Student: The target is a ryanodine receptor Ryr domain-containing protein, possibly just one domain of it, and the design is a 74-residue minibinder.

Target sequence: MSYRTDNRNPVEQIAVICHQTNKAWCEMNGDFSQKDWHDAPDWQRESAVKGVEFRLANPDATPEAQHESWYKAKEADGWVYGEVKDAEAKTHPCMVEYDQLPLFQRKKDELFGAIVEVLRDTVPPEEETQQEQQGQELKPKQEAGDGEN

Starting binder: PSAEEIAERLFERLYDFFRRNYGPGENPSEEELKRALTIFVEAAIDAERAVSKYNPIYEEIADNVLRLLKEAVQ

Predicted structure:
């Protein structure tokens, strides 16, 4: 039995690919702190899924706009700047303006977006949206098409 | 689009990203780019192991990216 849906949750599958590619990019840049998807904490997996959802809803957003959207979503959820990423304290070192992000973080954001842009064609055009998007961190409300295969 | 068409676009986007961003601020060599793309393909295979037993489209995409990489190295 798998906790992953097969074809019915392509957003999560894209998030896995984004996460694992980001991990590989981090390692090429000397950062070995990331865990494989199934060992990652729930908040990190949820953050990746939300990042994919935002980019699917906003296909023309620049990396700067995507960071701003992430920032505003975190801010609305009570997160503030902190040197250490801490989900209990809701602190995150990337709660800064885009031009203050370290260069490697800006490149990670660009890489994430490139993957989603290509892999969006694996997402069925059918609507997946129910009322659950109300609680998501997507700034613009939108209705997707038919949500299941 | 087919998995092959998606893989071609993914390969091109990753190649372009790595050409612009990998290395110490200069254009990386073709060998460095191919090495970086190999790391990506291996990561995509690990992603399959991490989340699903088999979602065929993503496995097919990964296989095609690996094939394109091997052809580019040749």
């Amino acid at each position: 039995m798998s906790y992953r849906t097969d074809n019915r949750n392509p957003v999560e599958q894209i998030a896995v690919i984004c996460h694992q590619t980001n991990k590989a990019w981090c390692e090429m840049n000397g950062d070995f702190s990331q865990k494989d998807w199934h060992d990652a904490p729930d908040w990190q997996r949820e953050s990746a899924v939300k990042g994919v959802e935002f980019r699917l809803a906003n296909p023309d957003a620049t990396p700067e706009a995507q960071h701003e959207s992430w920032y505003k979503a975190k801010e609305a959820d009570g997160w503030v700047y902190g040197e250490v990423k801490d989900a209990e304290a809701k602190t995150h070192p990337c709660m800064v303006e885009y031009d203050q992000l370290p260069l490697f973080q800006r490149k990670k954001d660009e890489l994430f977006g490139a993957i989603v842009e290509v892999l969006r064609d694996t997402v069925p055009p059918e609507e997946e949206t129910q009322q659950e998007q109300q609680g998501q961190e997507l700034k613009p409300k939108q209705e997707a098409g038919d949500g299941e295969n | 689009p087919s998995a092959e068409e998606i893989a071609e676009r993914l390969f091109e986007r990753l190649y372009d990203f790595f050409r612009r961003n990998y290395g110490p601020g200069e254009n990386p060599s073709e060998e460095e780019l191919k090495r970086a793309l190999t790391i990506f393909v291996e990561a995509a295979i690990d992603a399959e192991r991490a989340v699903s037993k088999y979602n065929p489209i993503y496995e097919e995409i990964a296989d095609n990216v690996l094939r394109l990489l091997k052809e580019a190295v040749q």

Where is the site?

Tutor: Mostly on the target's helices, from Gln13 to Met28 and from Lys107 to Thr122. Nonpolar residues such as Trp25, Leu111 and Val118 lie alongside charged ones such as Glu110 and Asp121. All structures and binding effects here are computed, not measured, and may be mistaken.

Student: The starting design is our baseline. How is binding affected by leucine in place of the binder's Phe17?

Tutor: Very negatively, the predictions say. From helix 1, Phe17 rests against the target's Trp25, Lys107, Glu110 and Leu111. With leucine, no reliable bound arrangement emerges, which suggests that a smaller nonpolar group cannot replace the broad ring.

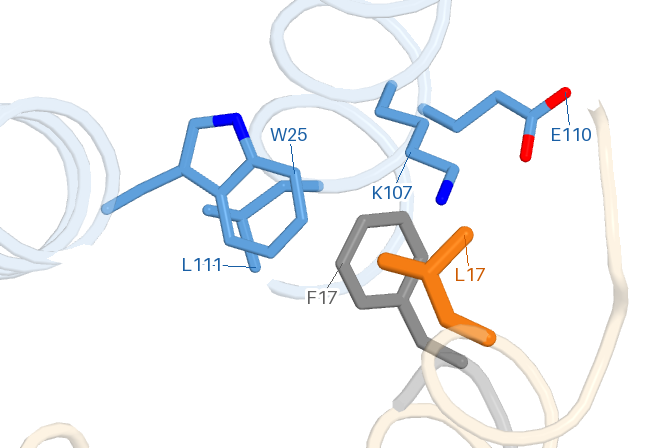
Leucine in place of Phe17, with the old side chain gray, the new one orange, and target Trp25, Lys107, Glu110 and Leu111 blue. Each close-up shows one of several predicted models, with close polar atoms joined by dashes; the description keeps to bonds found in a majority of the models.

Student: What is the net effect of phenylalanine in place of the binder's Tyr22?

Tutor: A predicted loss in binding. This loop tyrosine touches the target's Trp25 and Met28, while phenylalanine keeps only Met28. Binder Arg13 also leaves target Val118. The hydroxyl may help seat the ring.

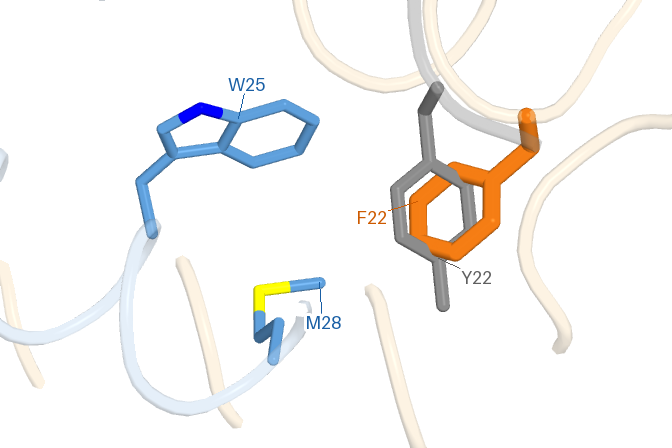
Phenylalanine in place of Tyr22, with target Trp25 and Met28.

Student: Would a variant with glutamate in place of the binder's Arg20 beat the baseline?

Tutor: Probably not; it is predicted to fall short. Arg20, on helix 1, forms a salt bridge with the target's Glu110. Glutamate finds no lasting partner, presumably because its charge now matches that of Glu110.

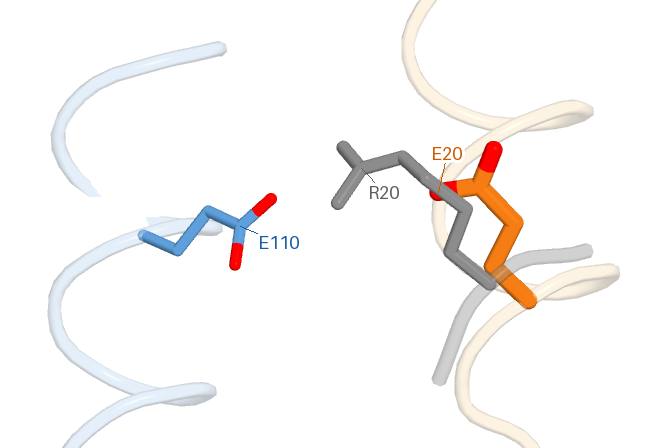
Glutamate in place of Arg20, with target Glu110.

Student: How does valine in place of the binder's Ile39 affect binding?

Tutor: Positively, in the model. Isoleucine on helix 2 only grazes the target's Met28, whereas valine packs against it. The shorter side chain may let the surfaces settle together. This variant becomes the baseline.

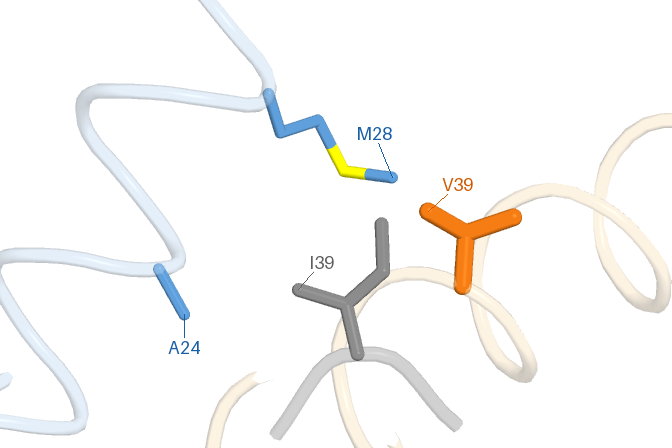
Valine in place of Ile39, with target Ala24 and Met28.

Student: What is the net result of histidine in place of the binder's Phe17?

Tutor: A large predicted loss. Histidine retains the target's Trp25, Glu110 and Leu111 but drops Lys107. Despite new contacts elsewhere, binder Arg20 loses its salt bridge, and binder Phe40 comes away from target Trp25 and Leu111. Taken with the leucine result, this suggests the position needs a ring both large and nonpolar.

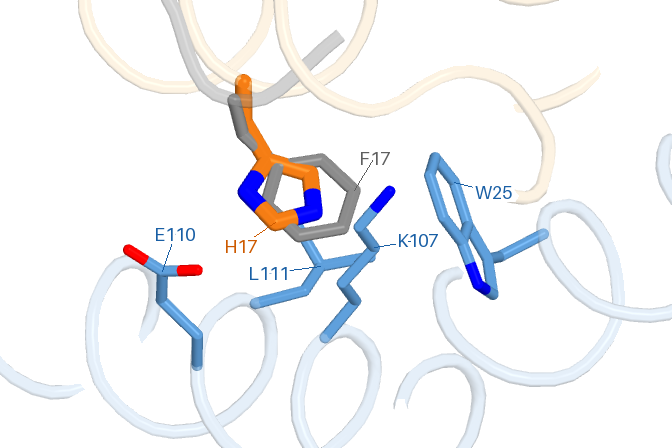
Histidine in place of Phe17, with target Trp25, Lys107, Glu110 and Leu111.

Student: If built, would a variant with aspartate in place of the binder's Ser52 outdo the baseline?

Tutor: Probably not; the prediction puts it far behind. Ser52, on helix 2, hydrogen-bonds to the target's Gln13, while aspartate holds no stable contact. A charged group may fit poorly where the small hydroxyl sat.

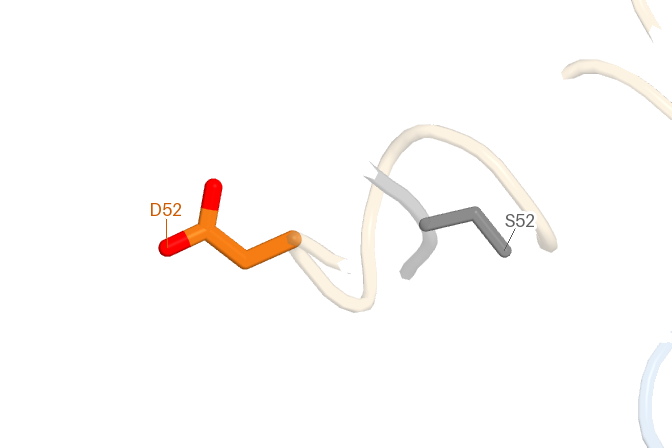
Aspartate in place of Ser52, with the old binder overlaid on the new pose and no target residue near enough to draw.

Student: What does leucine in place of the binder's Phe40 do to binding?

Tutor: It is predicted to weaken it sharply. From helix 2, Phe40 lies against the target's Thr21, Ala24, Trp25, Met28 and Leu111. Leucine keeps none of these, and the binder shifts, bringing its Asp46 near the like-charged target Asp36. The ring probably anchors the pose by spanning both helical stretches.

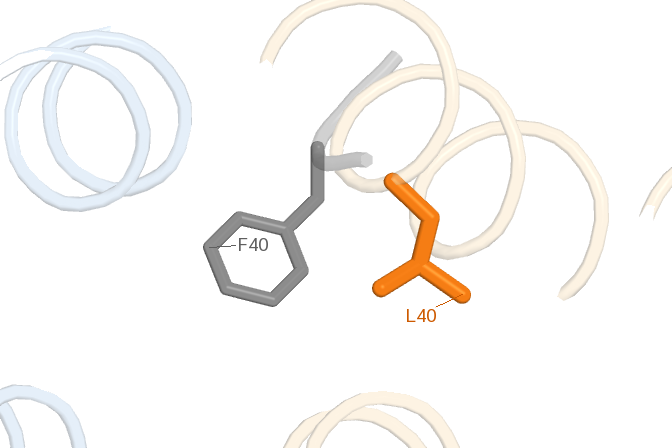
Leucine in place of Phe40, with the old binder overlaid on the new pose and no target residue near enough to draw.

Student: And the net effect of tyrosine in place of the binder's Arg9?

Tutor: A heavy loss in predicted binding. This helix 1 arginine lies on the target's Val118 and forms a salt bridge with Asp121. With tyrosine, the binder has no dependable placement, plausibly because a neutral ring cannot supply that charge pairing.

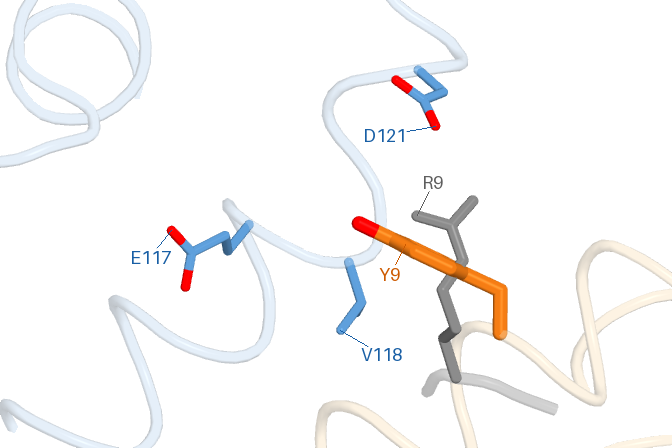
Tyrosine in place of Arg9, with target Glu117, Val118 and Asp121.

Student: Would glycine in place of the binder's Ala36 give a variant that beats the baseline?

Tutor: Most likely, yes, according to the predictions. Both residues only brush the target's Met28 from helix 2, so local contacts don't explain it. Elsewhere, binder Tyr58 gains packing on target Leu119, though binder Arg20 nears the like-charged target Lys107. The baseline now carries Val39 and Gly36.

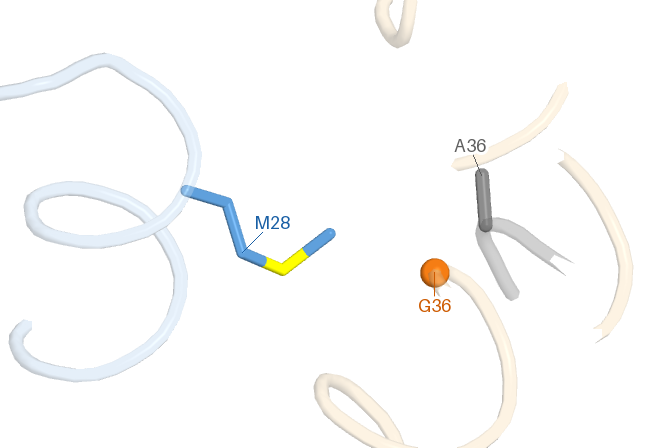
Glycine in place of Ala36, with target Met28.

Student: How is binding affected by serine in place of the binder's Tyr54?

Tutor: It isn't, really, in the model. Tyr54, on helix 2, touches Asn7 and Arg8 in a target loop, and serine keeps only Arg8. The ring seems to add little, and the baseline keeps its tyrosine.

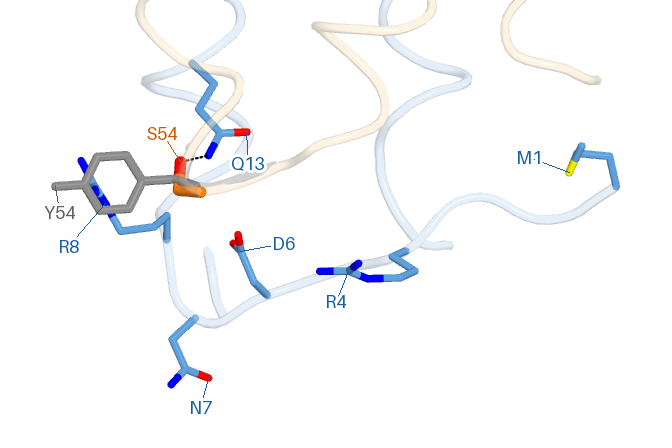
Serine in place of Tyr54, with target residues including Asn7 and Arg8.

Student: On balance, what comes of phenylalanine in place of the binder's Ala47?

Tutor: A net loss in computed binding. The helix 2 alanine fits against the target's Ile17 and Gln20, but phenylalanine touches only Gln20. Binder Ala44 gains target Thr21, while binder Ile57 loses target Thr122. The ring may be too bulky for this close approach.

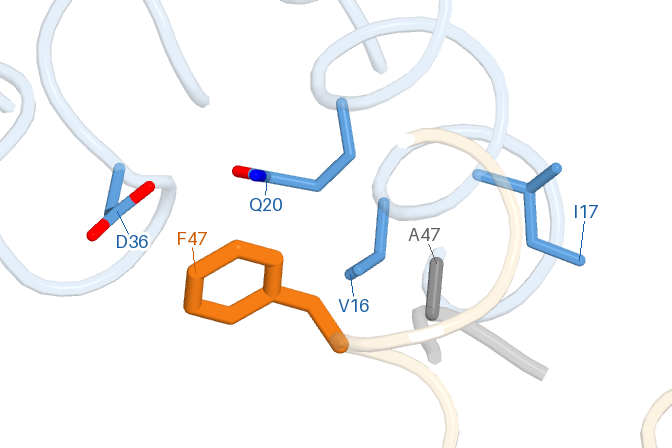
Phenylalanine in place of Ala47, with target Val16, Ile17, Gln20 and Asp36.

Student: Would a variant with aspartate in place of the binder's Asn21 bind better than the baseline?

Tutor: Probably not; it is expected to fall far short. Asn21, on helix 1, packs against the target's Trp25 and Lys107 and hydrogen-bonds to that lysine. Aspartate might seem a natural partner for lysine, yet it loses these contacts, the binder moves, and its Tyr22 leaves target Trp25 and Met28. Burying a charge beside tryptophan may be too costly.

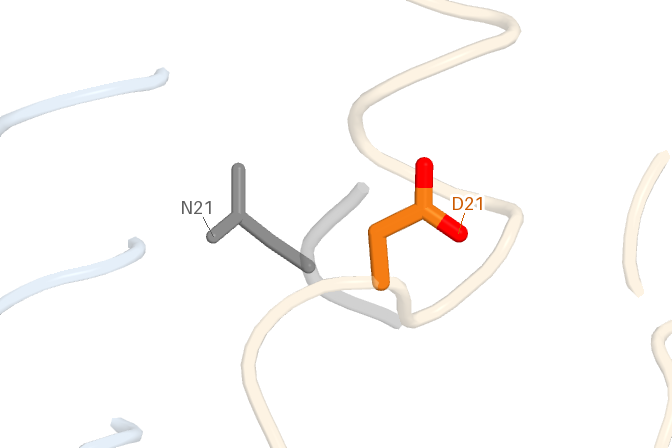
Aspartate in place of Asn21, with the old binder overlaid on the new pose and no target residue near enough to draw.

Student: How does binding respond to glutamate in place of the binder's Leu10?

Tutor: Very badly, by prediction. Leu10, on helix 1, only skims the target's Ile115, Val118 and Leu119, yet glutamate leaves no convincing pose. A charge probably suits neither this greasy patch nor the binder's own packing.

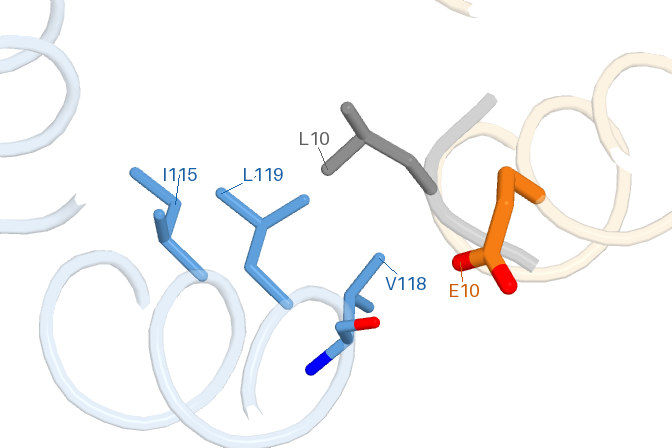
Glutamate in place of Leu10, with target Ile115, Val118 and Leu119.

Student: What is the net effect of leucine in place of the binder's Ala50?

Tutor: Essentially none is predicted. This helix 2 alanine has no consistent target contact, and leucine just reaches the target's Val16, while binder Ile57 loses target Thr122. There appears to be room but little to gain, so the baseline stands.

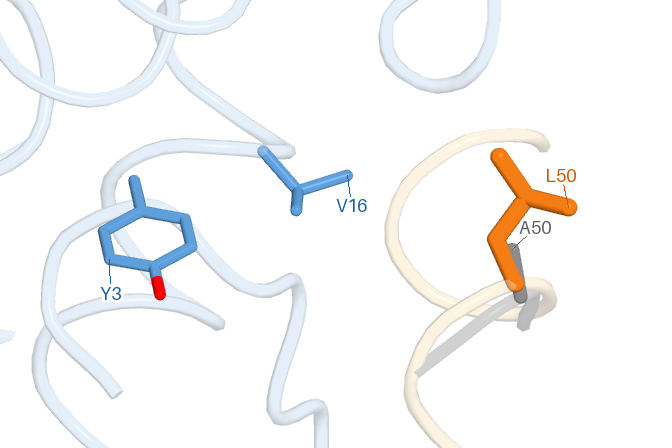
Leucine in place of Ala50, with target Tyr3 and Val16.

Student: With Val39 and Gly36 present, would leucine in place of the binder's Phe17 beat the baseline?

Tutor: Probably not; it is predicted to trail by a wide margin. Phenylalanine still covers the target's Trp25, Lys107, Glu110 and Leu111, and leucine again yields no trustworthy pose. The helix 2 substitutions apparently cannot make up for the ring.

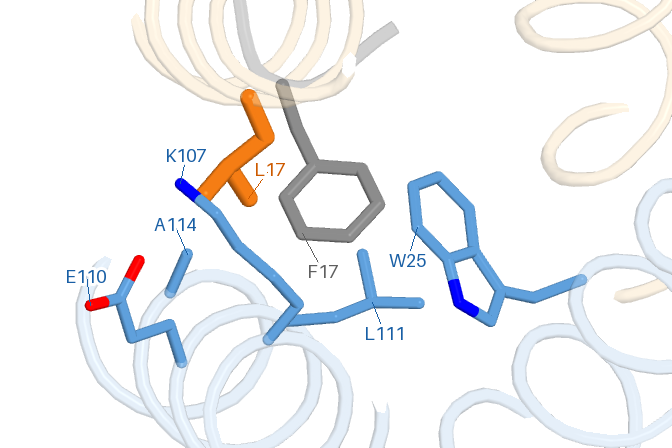
Leucine in place of Phe17, with target Trp25, Lys107, Glu110, Leu111 and Ala114.

Student: On this baseline, how is binding affected by glutamate in place of the binder's Arg20?

Tutor: Negatively, the model says. Arginine now sits near the target's positive Lys107, so reversing its charge might look attractive. But glutamate settles on no partner and gives up the bridge to target Glu110. Binder Asn21 also loses its hydrogen bond to Lys107, and binder Leu14 leaves target Ile115. The bridge seems to outweigh any repulsion.

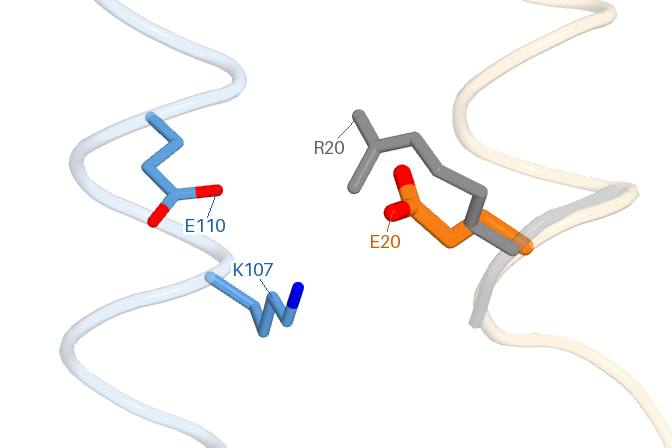
Glutamate in place of Arg20, with target Lys107 and Glu110.

Student: Which design comes out best overall?

Tutor: The one with valine in place of Ile39 and glycine in place of Ala36. It is predicted to bind far better than the start, with a confidently modelled interface.

Final binder: PSAEEIAERLFERLYDFFRRNYGPGENPSEEELKRGLTVFVEAAIDAERAVSKYNPIYEEIADNVLRLLKEAVQ

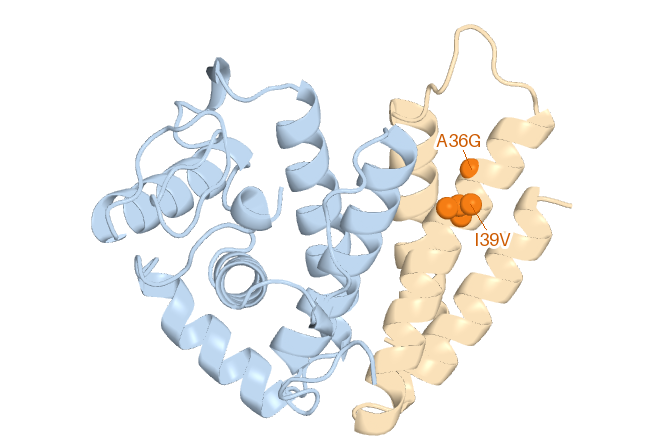
The final complex, with the target pale blue, the binder pale orange, and the positions changed from the start, Gly36 and Val39, as orange spheres.

Student: So what does this target want from a binder?

Tutor: The predictions favor large nonpolar rings at binder positions 17 and 40, against the target's Trp25 and Leu111, with tyrosine at 22 beside Trp25 and Met28. They favor arginines at binder positions 9 and 20, paired with the target's Asp121 and Glu110, neutral polar residues at 21 and 52, and leucine at 10.

On the binder's helix 2, smaller side chains are preferred: glycine at 36 and valine at 39 near the target's Met28, and alanine at 47 against its Ile17. Binder positions 50 and 54 look tolerant, though each has only one substitution to judge by. The changes to avoid, as modelled, are shrinking either anchoring phenylalanine, removing the charge of either arginine, crowding position 47, and putting acidic side chains at 10, 20, 21 or 52.